# Reading a nanobody interface through its substitutions

A cysteine flanked by two glycines marked the binding site, in a loop beside hydrophobic helical surfaces and a strand. The target was a NIF system FeS cluster assembly NifU N-terminal domain-containing protein from Bacteria candidate phyla, and the binder was a 122-residue nanobody. All structures and binding effects described here were computed rather than measured.

Target sequence: MRYSPTLIDHFLNPRNAGLMREPDGVGEDEYAGCGDLARFFLRVREGRAIEVRFQTYGCGPTIAAASVASEIMAGRAVEDLAHVKAEAIERALDGLPDDRKHAADVVAGALRAAARHCLSRRGRDV

Starting nanobody: QVQLQESGGGLVQAGGSLRLSCAASGSLSGSYVVGWYRQAPGKEREFVATIDSKDFIIYADSVKGRFTISRDNAKNTVYLQMNSLKPEDTAVYYCAVRLFGLGSTRRYDDYWGQGTQVTVSS

Predicted complex (target, then binder):
Amino acid sequence: MRYSPTLIDHFLNPRNAGLMREPDGVGEDEYAGCGDLARFFLRVREGRAIEVRFQTYGCGPTIAAASVASEIMAGRAVEDLAHVKAEAIERALDGLPDDRKHAADVVAGALRAAARHCLSRRGRDV
Amino acid sequence: QVQLQESGGGLVQAGGSLRLSCAASGSLSGSYVVGWYRQAPGKEREFVATIDSKDFIIYADSVKGRFTISRDNAKNTVYLQMNSLKPEDTAVYYCAVRLFGLGSTRRYDDYWGQGTQVTVSS
Repeated sequence: MRYSPTLIDHFLNPRNAGLMREPDGVGEDEYAGCGDLARFFLRVREGRAIEVRFQTYGCGPTIAAASVASEIMAGRAVEDLAHVKAEAIERALDGLPDDRKHAADVVAGALRAAARHCLSRRGRDV
Repeated sequence: QVQLQESGGGLVQAGGSLRLSCAASGSLSGSYVVGWYRQAPGKEREFVATIDSKDFIIYADSVKGRFTISRDNAKNTVYLQMNSLKPEDTAVYYCAVRLFGLGSTRRYDDYWGQGTQVTVSS
């Protein structure tokens, strides 16, 4: 099975992994079939996610997907994160093997959850 | 805490084989990645092969088809079988483990062995 250079790079050198103290949004998602889990933390200023961090529990492709997602979503409007699709994440990895497609789904789901959590708390930022 | 001990290095002629071992002295549980890396004199350390806790395996292009990574959970040991060795494979080979966890305040816990020398003569 062949993996893209982008996937390998993000697997070997994950970006933005780790906890965030007092995040503005937190969300997670889990893939029922294998139990892979991603959790995202957002720091938000003026409606934008100025920092996106993550934790994962699962296989290497899920680590890579979370890493690339943290890069492409940083600086984006929280509303954009609330609608992120798995296809965008898979495209950013230059593809995923057929048996690893769940990695993009889990990561997109976790990001949407974090964004929705942040939006539900909007009054807190006042 | 994990401590790693590499073994199996040595001098071998081109075309020969070696098997490297990486024995872990601590518990490897949960989500982890074990990898082999190598560093030749005057060069930066480079990735060779990895295997994760769910058998996701990646090889560097330069070793694909010649090297095989495997794991023996009963012995808490990861192996690198190196076949068809070439002089350019000469390097110090390092075993490394990256542990993943939810709830940790750290990003990752990386543990490295001391390295084992592999020398391939022409």

Numbering runs sequentially along each chain, without an antibody scheme. Each candidate was built on the best design so far and compared with it.

## 1. F56R

Binder F56, in CDR2, nestled among target Y3, F11, G60 and P61. Variant F56R showed a large loss in predicted affinity, and no reliable complex emerged. A charged, flexible chain probably suited this largely nonpolar pocket poorly.

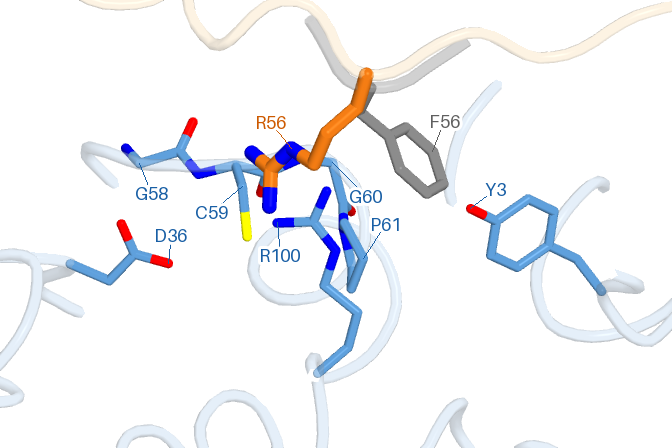
F56R laid onto the earlier pose, with the old side chain gray, the new one orange and target residues, including Y3, G60 and P61, blue. The close-ups each come from a single predicted structure, whose polar contacts are dashed; some don't hold up in repeat predictions, and the text doesn't count them.

## 2. F100A

Binder F100, in CDR3, leaned on target I63. After F100A, predicted affinity was about the same, and the substitution was not kept. Alanine still reached I63 and formed a backbone hydrogen bond with target T56, while CDR1 and CDR2 traded some contacts. The large ring appeared dispensable.

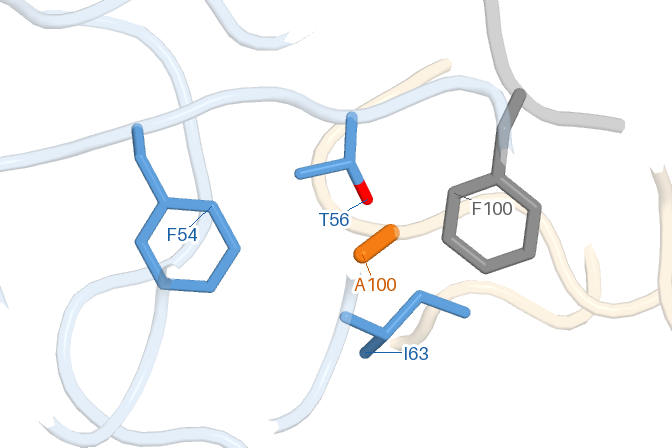
F100A near target F54, T56 and I63, with the old binder laid onto the new pose.

## 3. F56Y/I57M

Binder F56 occupied the pocket by target F11, while its neighbor I57 only grazed target Y3. The modelled affinity of F56Y/I57M fell far below that of the best design so far, with no dependable pose. Tyrosine's hydroxyl may have been hard to accommodate, but methionine's effect could not be separated.

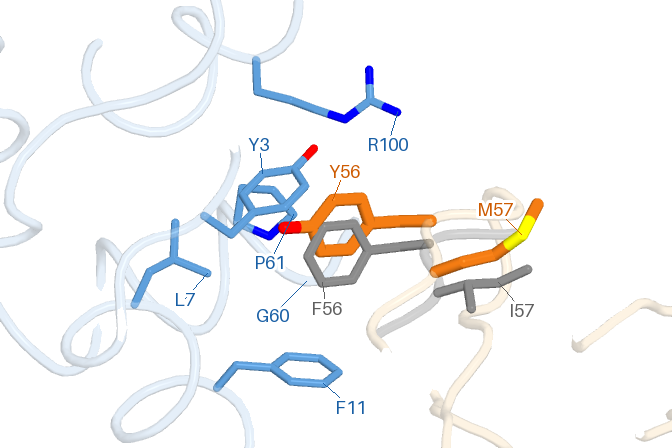
F56Y/I57M beside target Y3, L7, F11 and P61.

## 4. F56N

A small amide replaced the binder ring lying against target Y3, F11 and P61. Given F56N, binding was expected to be greatly diminished. The nanobody could not be placed with confidence, plausibly because asparagine offered too little nonpolar surface.

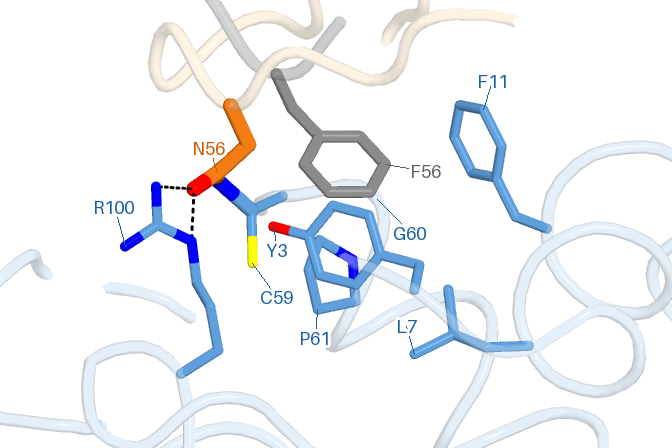
F56N among target Y3, F11, G60 and P61.

## 5. F56N/F100Y

This candidate altered both binder F56, in the pocket, and F100, against target I63. The prediction for F56N/F100Y was a large loss of binding. No trustworthy pose resulted. F56N alone had done similar damage, so little could be inferred about tyrosine except that it offered no rescue.

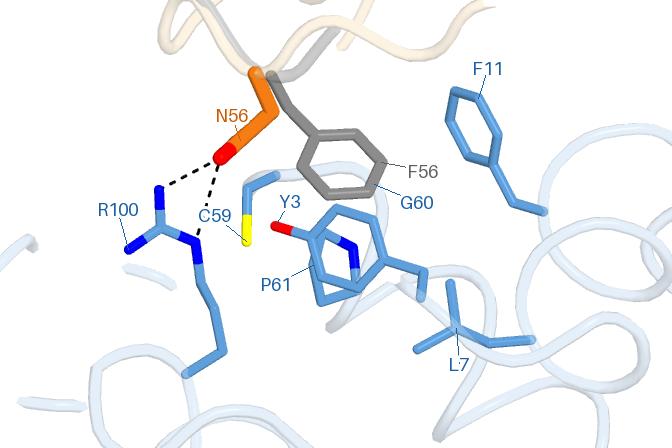
The F56N substitution of this pair, near target Y3, F11 and P61.

## 6. V33Q/I58E

Binder V33, in CDR1, touched target F11, and I58, in CDR2, touched target I8 and F11. Assessed against the target, V33Q/I58E showed a steep drop in computed affinity and no settled pose. Burying polar or charged groups against a hydrophobic helix was probably costly, though either substitution could have been responsible.

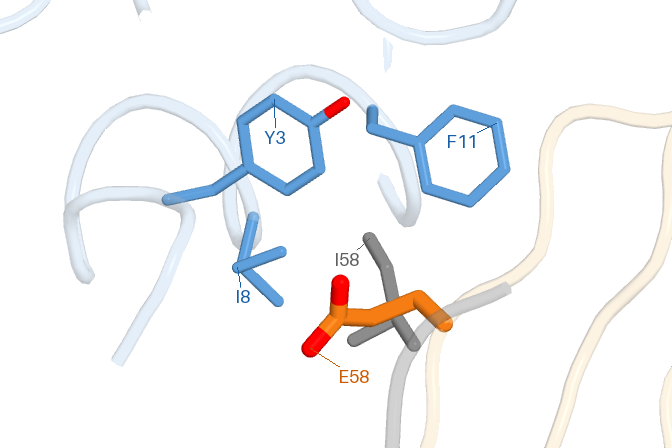
I58E facing target Y3, I8 and F11.

## 7. K54S/R106G

Binder K54, in CDR2, formed a salt bridge with target D36, hydrogen-bonded to the C34 backbone and rested on C59. Binder R106, in CDR3, had no steady partner. After K54S/R106G, predicted affinity was higher, and both substitutions were carried forward.

Serine kept the C59 contact and hydrogen-bonded to target R100. Glycine brushed target A17, G18, L19 and Q55, while binder F56 lost touch with target G60. The salt bridge was apparently expendable. Less positive charge near target R100, or a closer CDR3 approach, might have explained the gain.

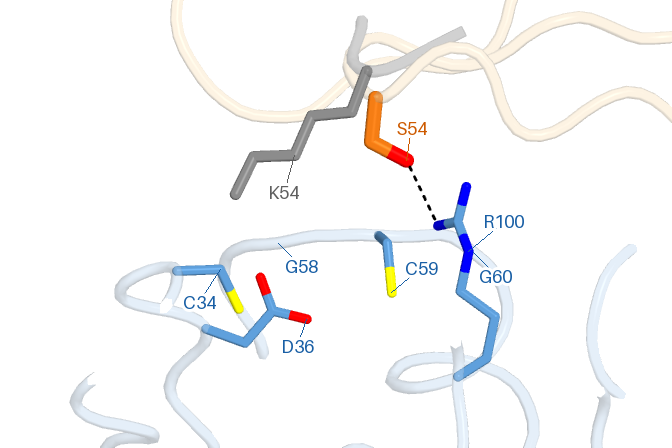
K54S near target C34, D36, C59 and R100.

## 8. G30D/F56R

Binder G30, in CDR1, skimmed target Y57, and binder F56 now met target Y3, L7, F11, P61 and R100. The affinity predicted for G30D/F56R trailed that of the best design so far by a wide margin. No reliable complex formed, echoing F56R alone and leaving aspartate's role unknown.

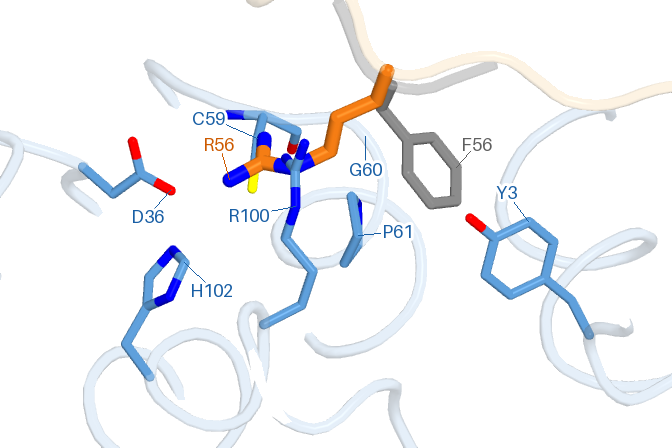
F56R laid onto the earlier pose, near target Y3, P61 and R100.

## 9. F100R

Binder F100 still lay against target I63. Given F100R, the model expected diminished binding. The pose shifted, and arginine left I63, only grazing target T56 and Y57. Binder S54 and F56 lost contact with target R100, and binder I58 with target F11. Since alanine had been tolerated, arginine's charge or length was a likelier cause than the missing ring.

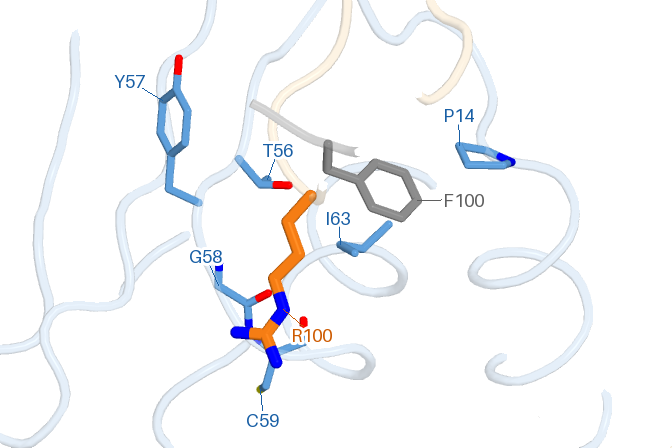
F100R near target T56, Y57 and I63.

## 10. G30S

Binder G30 made only glancing contact with target Y57. The binding prediction for G30S was essentially no change, so glycine stayed. Serine added a hydrogen bond to Y57, which perhaps merely replaced one with water.

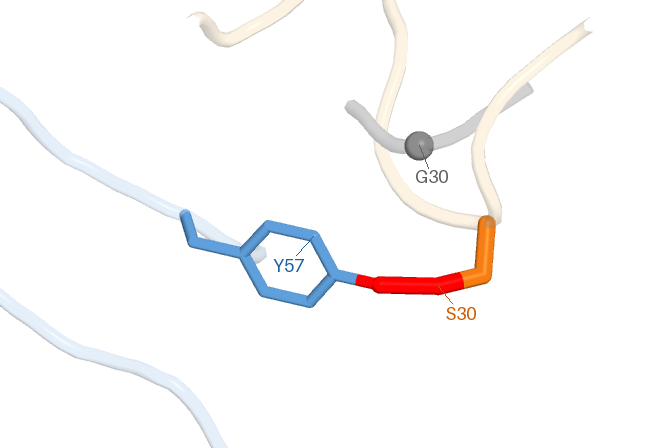
G30S beside target Y57.

## 11. L102F

Binder L102, in CDR3, lay across target L37, Q55 and Y57. Variant L102F showed about the same computed affinity and was not adopted. The ring retained Q55 and Y57 and exchanged L37 for target R39, suggesting that this surface accepted either hydrophobic shape.

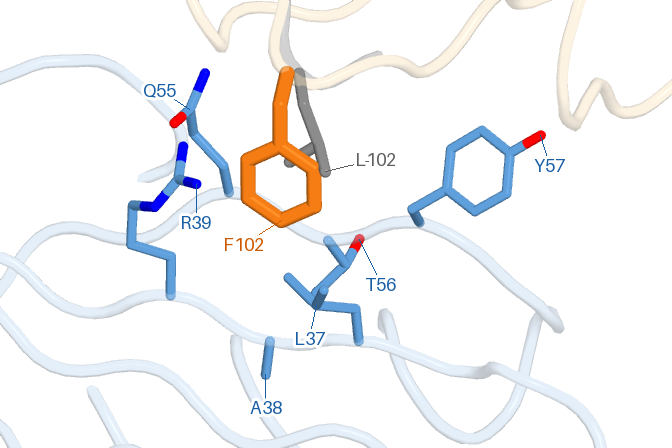
L102F with target L37, R39, Q55 and Y57.

## 12. F56Y/L102H

Binder F56 filled its pocket, and L102 covered the patch around target Y57. After F56Y/L102H, predicted affinity was far lower, with no credible pose. Both substitutions added polarity at packing positions. Tyrosine had now appeared in two poor candidates, which cast suspicion on it without isolating its effect.

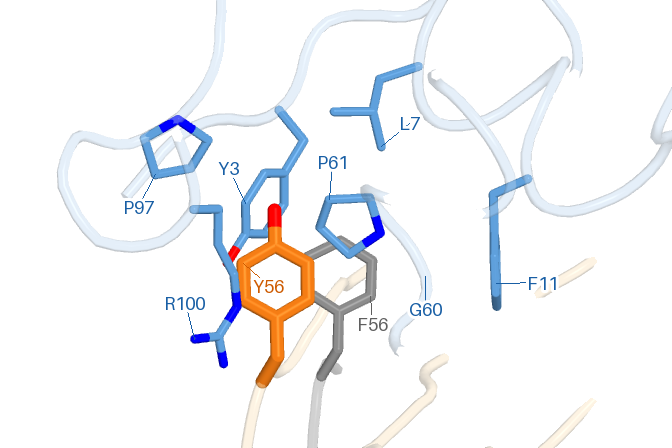
F56Y among target Y3, L7, F11 and P61.

## 13. F56N

Binder F56, touching target Y3, L7, F11, P61 and R100, became asparagine, this time alongside the retained K54S/R106G. Its modelled affinity lagged far behind that of the best design so far. Asparagine engaged only target R100, abandoning the hydrophobic walls, and binder L102 lost target L37 and Y57. A new hydrogen bond to R100 apparently could not replace the ring's packing.

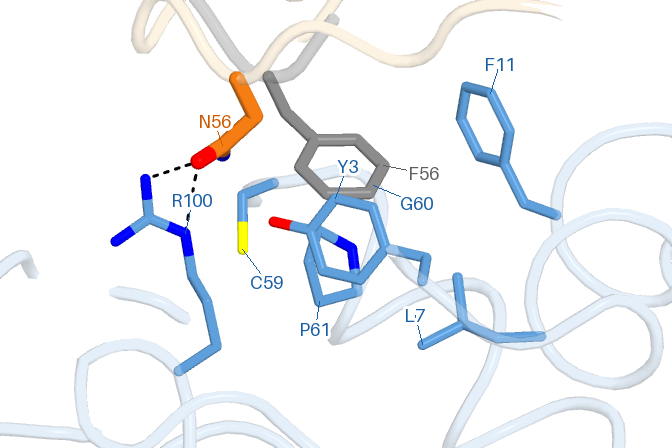
F56N with target Y3, L7, F11, P61 and R100.

## 14. T50R/F100W

Binder T50, in CDR2, lightly touched target F11 and L12, while binder F100 met target I63. With T50R/F100W, expected binding was sharply reduced, and the pose was uncertain. Either larger side chain could have crowded the interface, and arginine also brought charge toward a nonpolar surface.

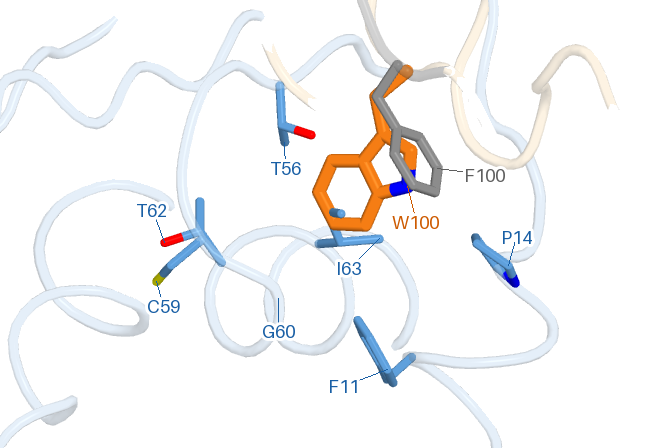
F100W laid onto the earlier pose, near target F11, P14 and I63.

## 15. R107G

Binder R107, in CDR3, sat close to another positive charge, target R53. The prediction for R107G was a large gain in binding, and it was carried forward.

Glycine itself just brushed target A17 and G18, but binder S104 and T105 gained backbone-mediated hydrogen bonds to target Q55 and L19, respectively. Removing repulsion and bulk probably let the loop settle against the target, perhaps helped by glycine's flexibility.

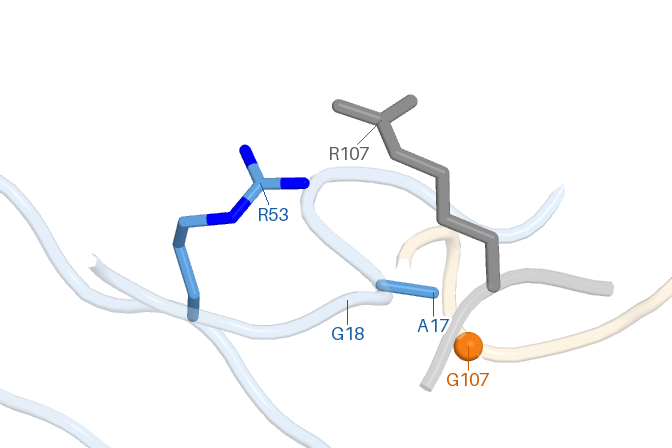
R107G near target A17, G18 and R53.

## 16. R98M/D109Y

In CDR3, binder R98 hydrogen-bonded to the backbone of target L12, while binder D109 had no stable contact. Variant R98M/D109Y gained predicted affinity, and both substitutions were kept.

The pose shifted, and methionine took over target I63 from binder F100. Binder L102 reached target P14 and A17, binder S31 moved its hydrogen bond from target G58 to Y57, and binder S54 left target C59. Methionine plausibly suited the nonpolar I63, but an indirect contribution from Y109, which had no steady partner, could not be excluded.

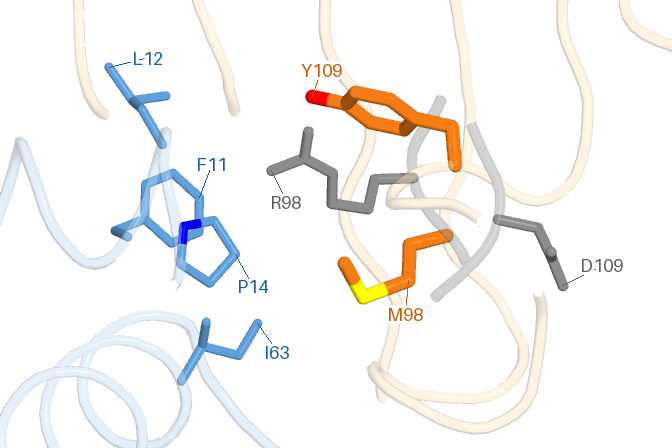
R98M/D109Y with target F11, L12, P14 and I63.

## 17. S54H

Binder S54 hydrogen-bonded to target R100 through both backbone and side chain. After S54H, computed affinity was about the same, so serine remained. Histidine preserved the backbone bond, and binder D52 gained contact with target C59, suggesting that serine's hydroxyl was not essential.

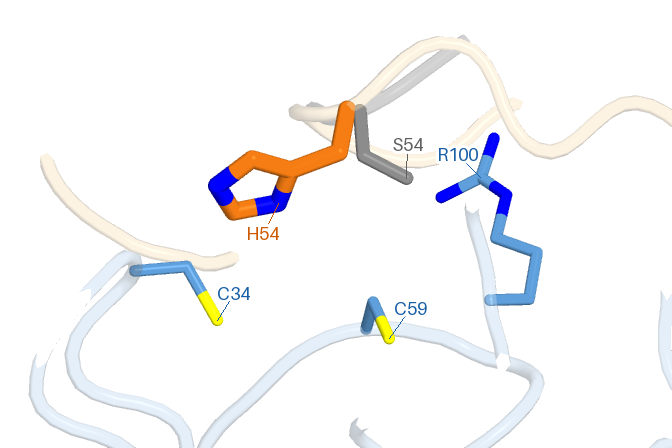
S54H near target C34, C59 and R100.

## The resulting design

Candidate 16, carrying K54S/R98M/R106G/R107G/D109Y, was the best overall. It had a confidently modelled interface and was predicted to bind far better than the starting nanobody.

Final sequence: QVQLQESGGGLVQAGGSLRLSCAASGSLSGSYVVGWYRQAPGKEREFVATIDSSDFIIYADSVKGRFTISRDNAKNTVYLQMNSLKPEDTAVYYCAVMLFGLGSTGGYYDYWGQGTQVTVSS

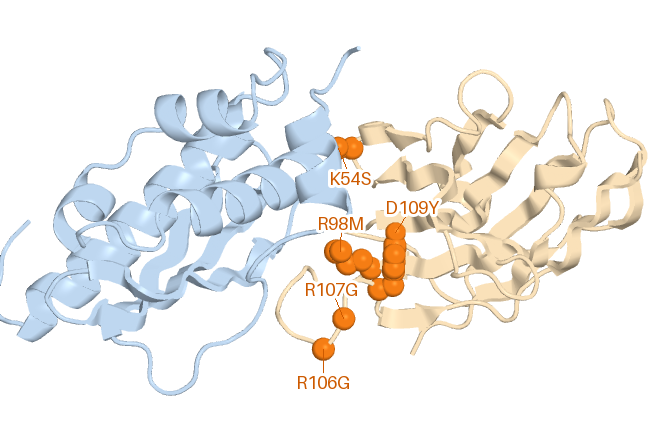
The final complex, with the target pale blue, the binder pale orange and side chains that differ from the start as orange spheres.

## What the target wanted from a binder

The predictions favored phenylalanine at binder position 56, against target Y3, L7, F11, G60 and P61. Every candidate that replaced it fared far worse. Around it, binder V33, F47, T50, I58 and Y108 covered target I8, F11, L12 and P14 with uncharged, mostly hydrophobic side chains, and a nonpolar residue, finally M98, met target I63. Binder S31, D52 and S54 supplied hydrogen bonds.

In CDR3, the predictions favored glycine at 107, alongside glycine at 106, and tolerated alanine at 100 or phenylalanine at 102 in earlier poses. They argued against arginine at 56 or 100, polar replacements along the hydrophobic helix, and positive charge facing target R53.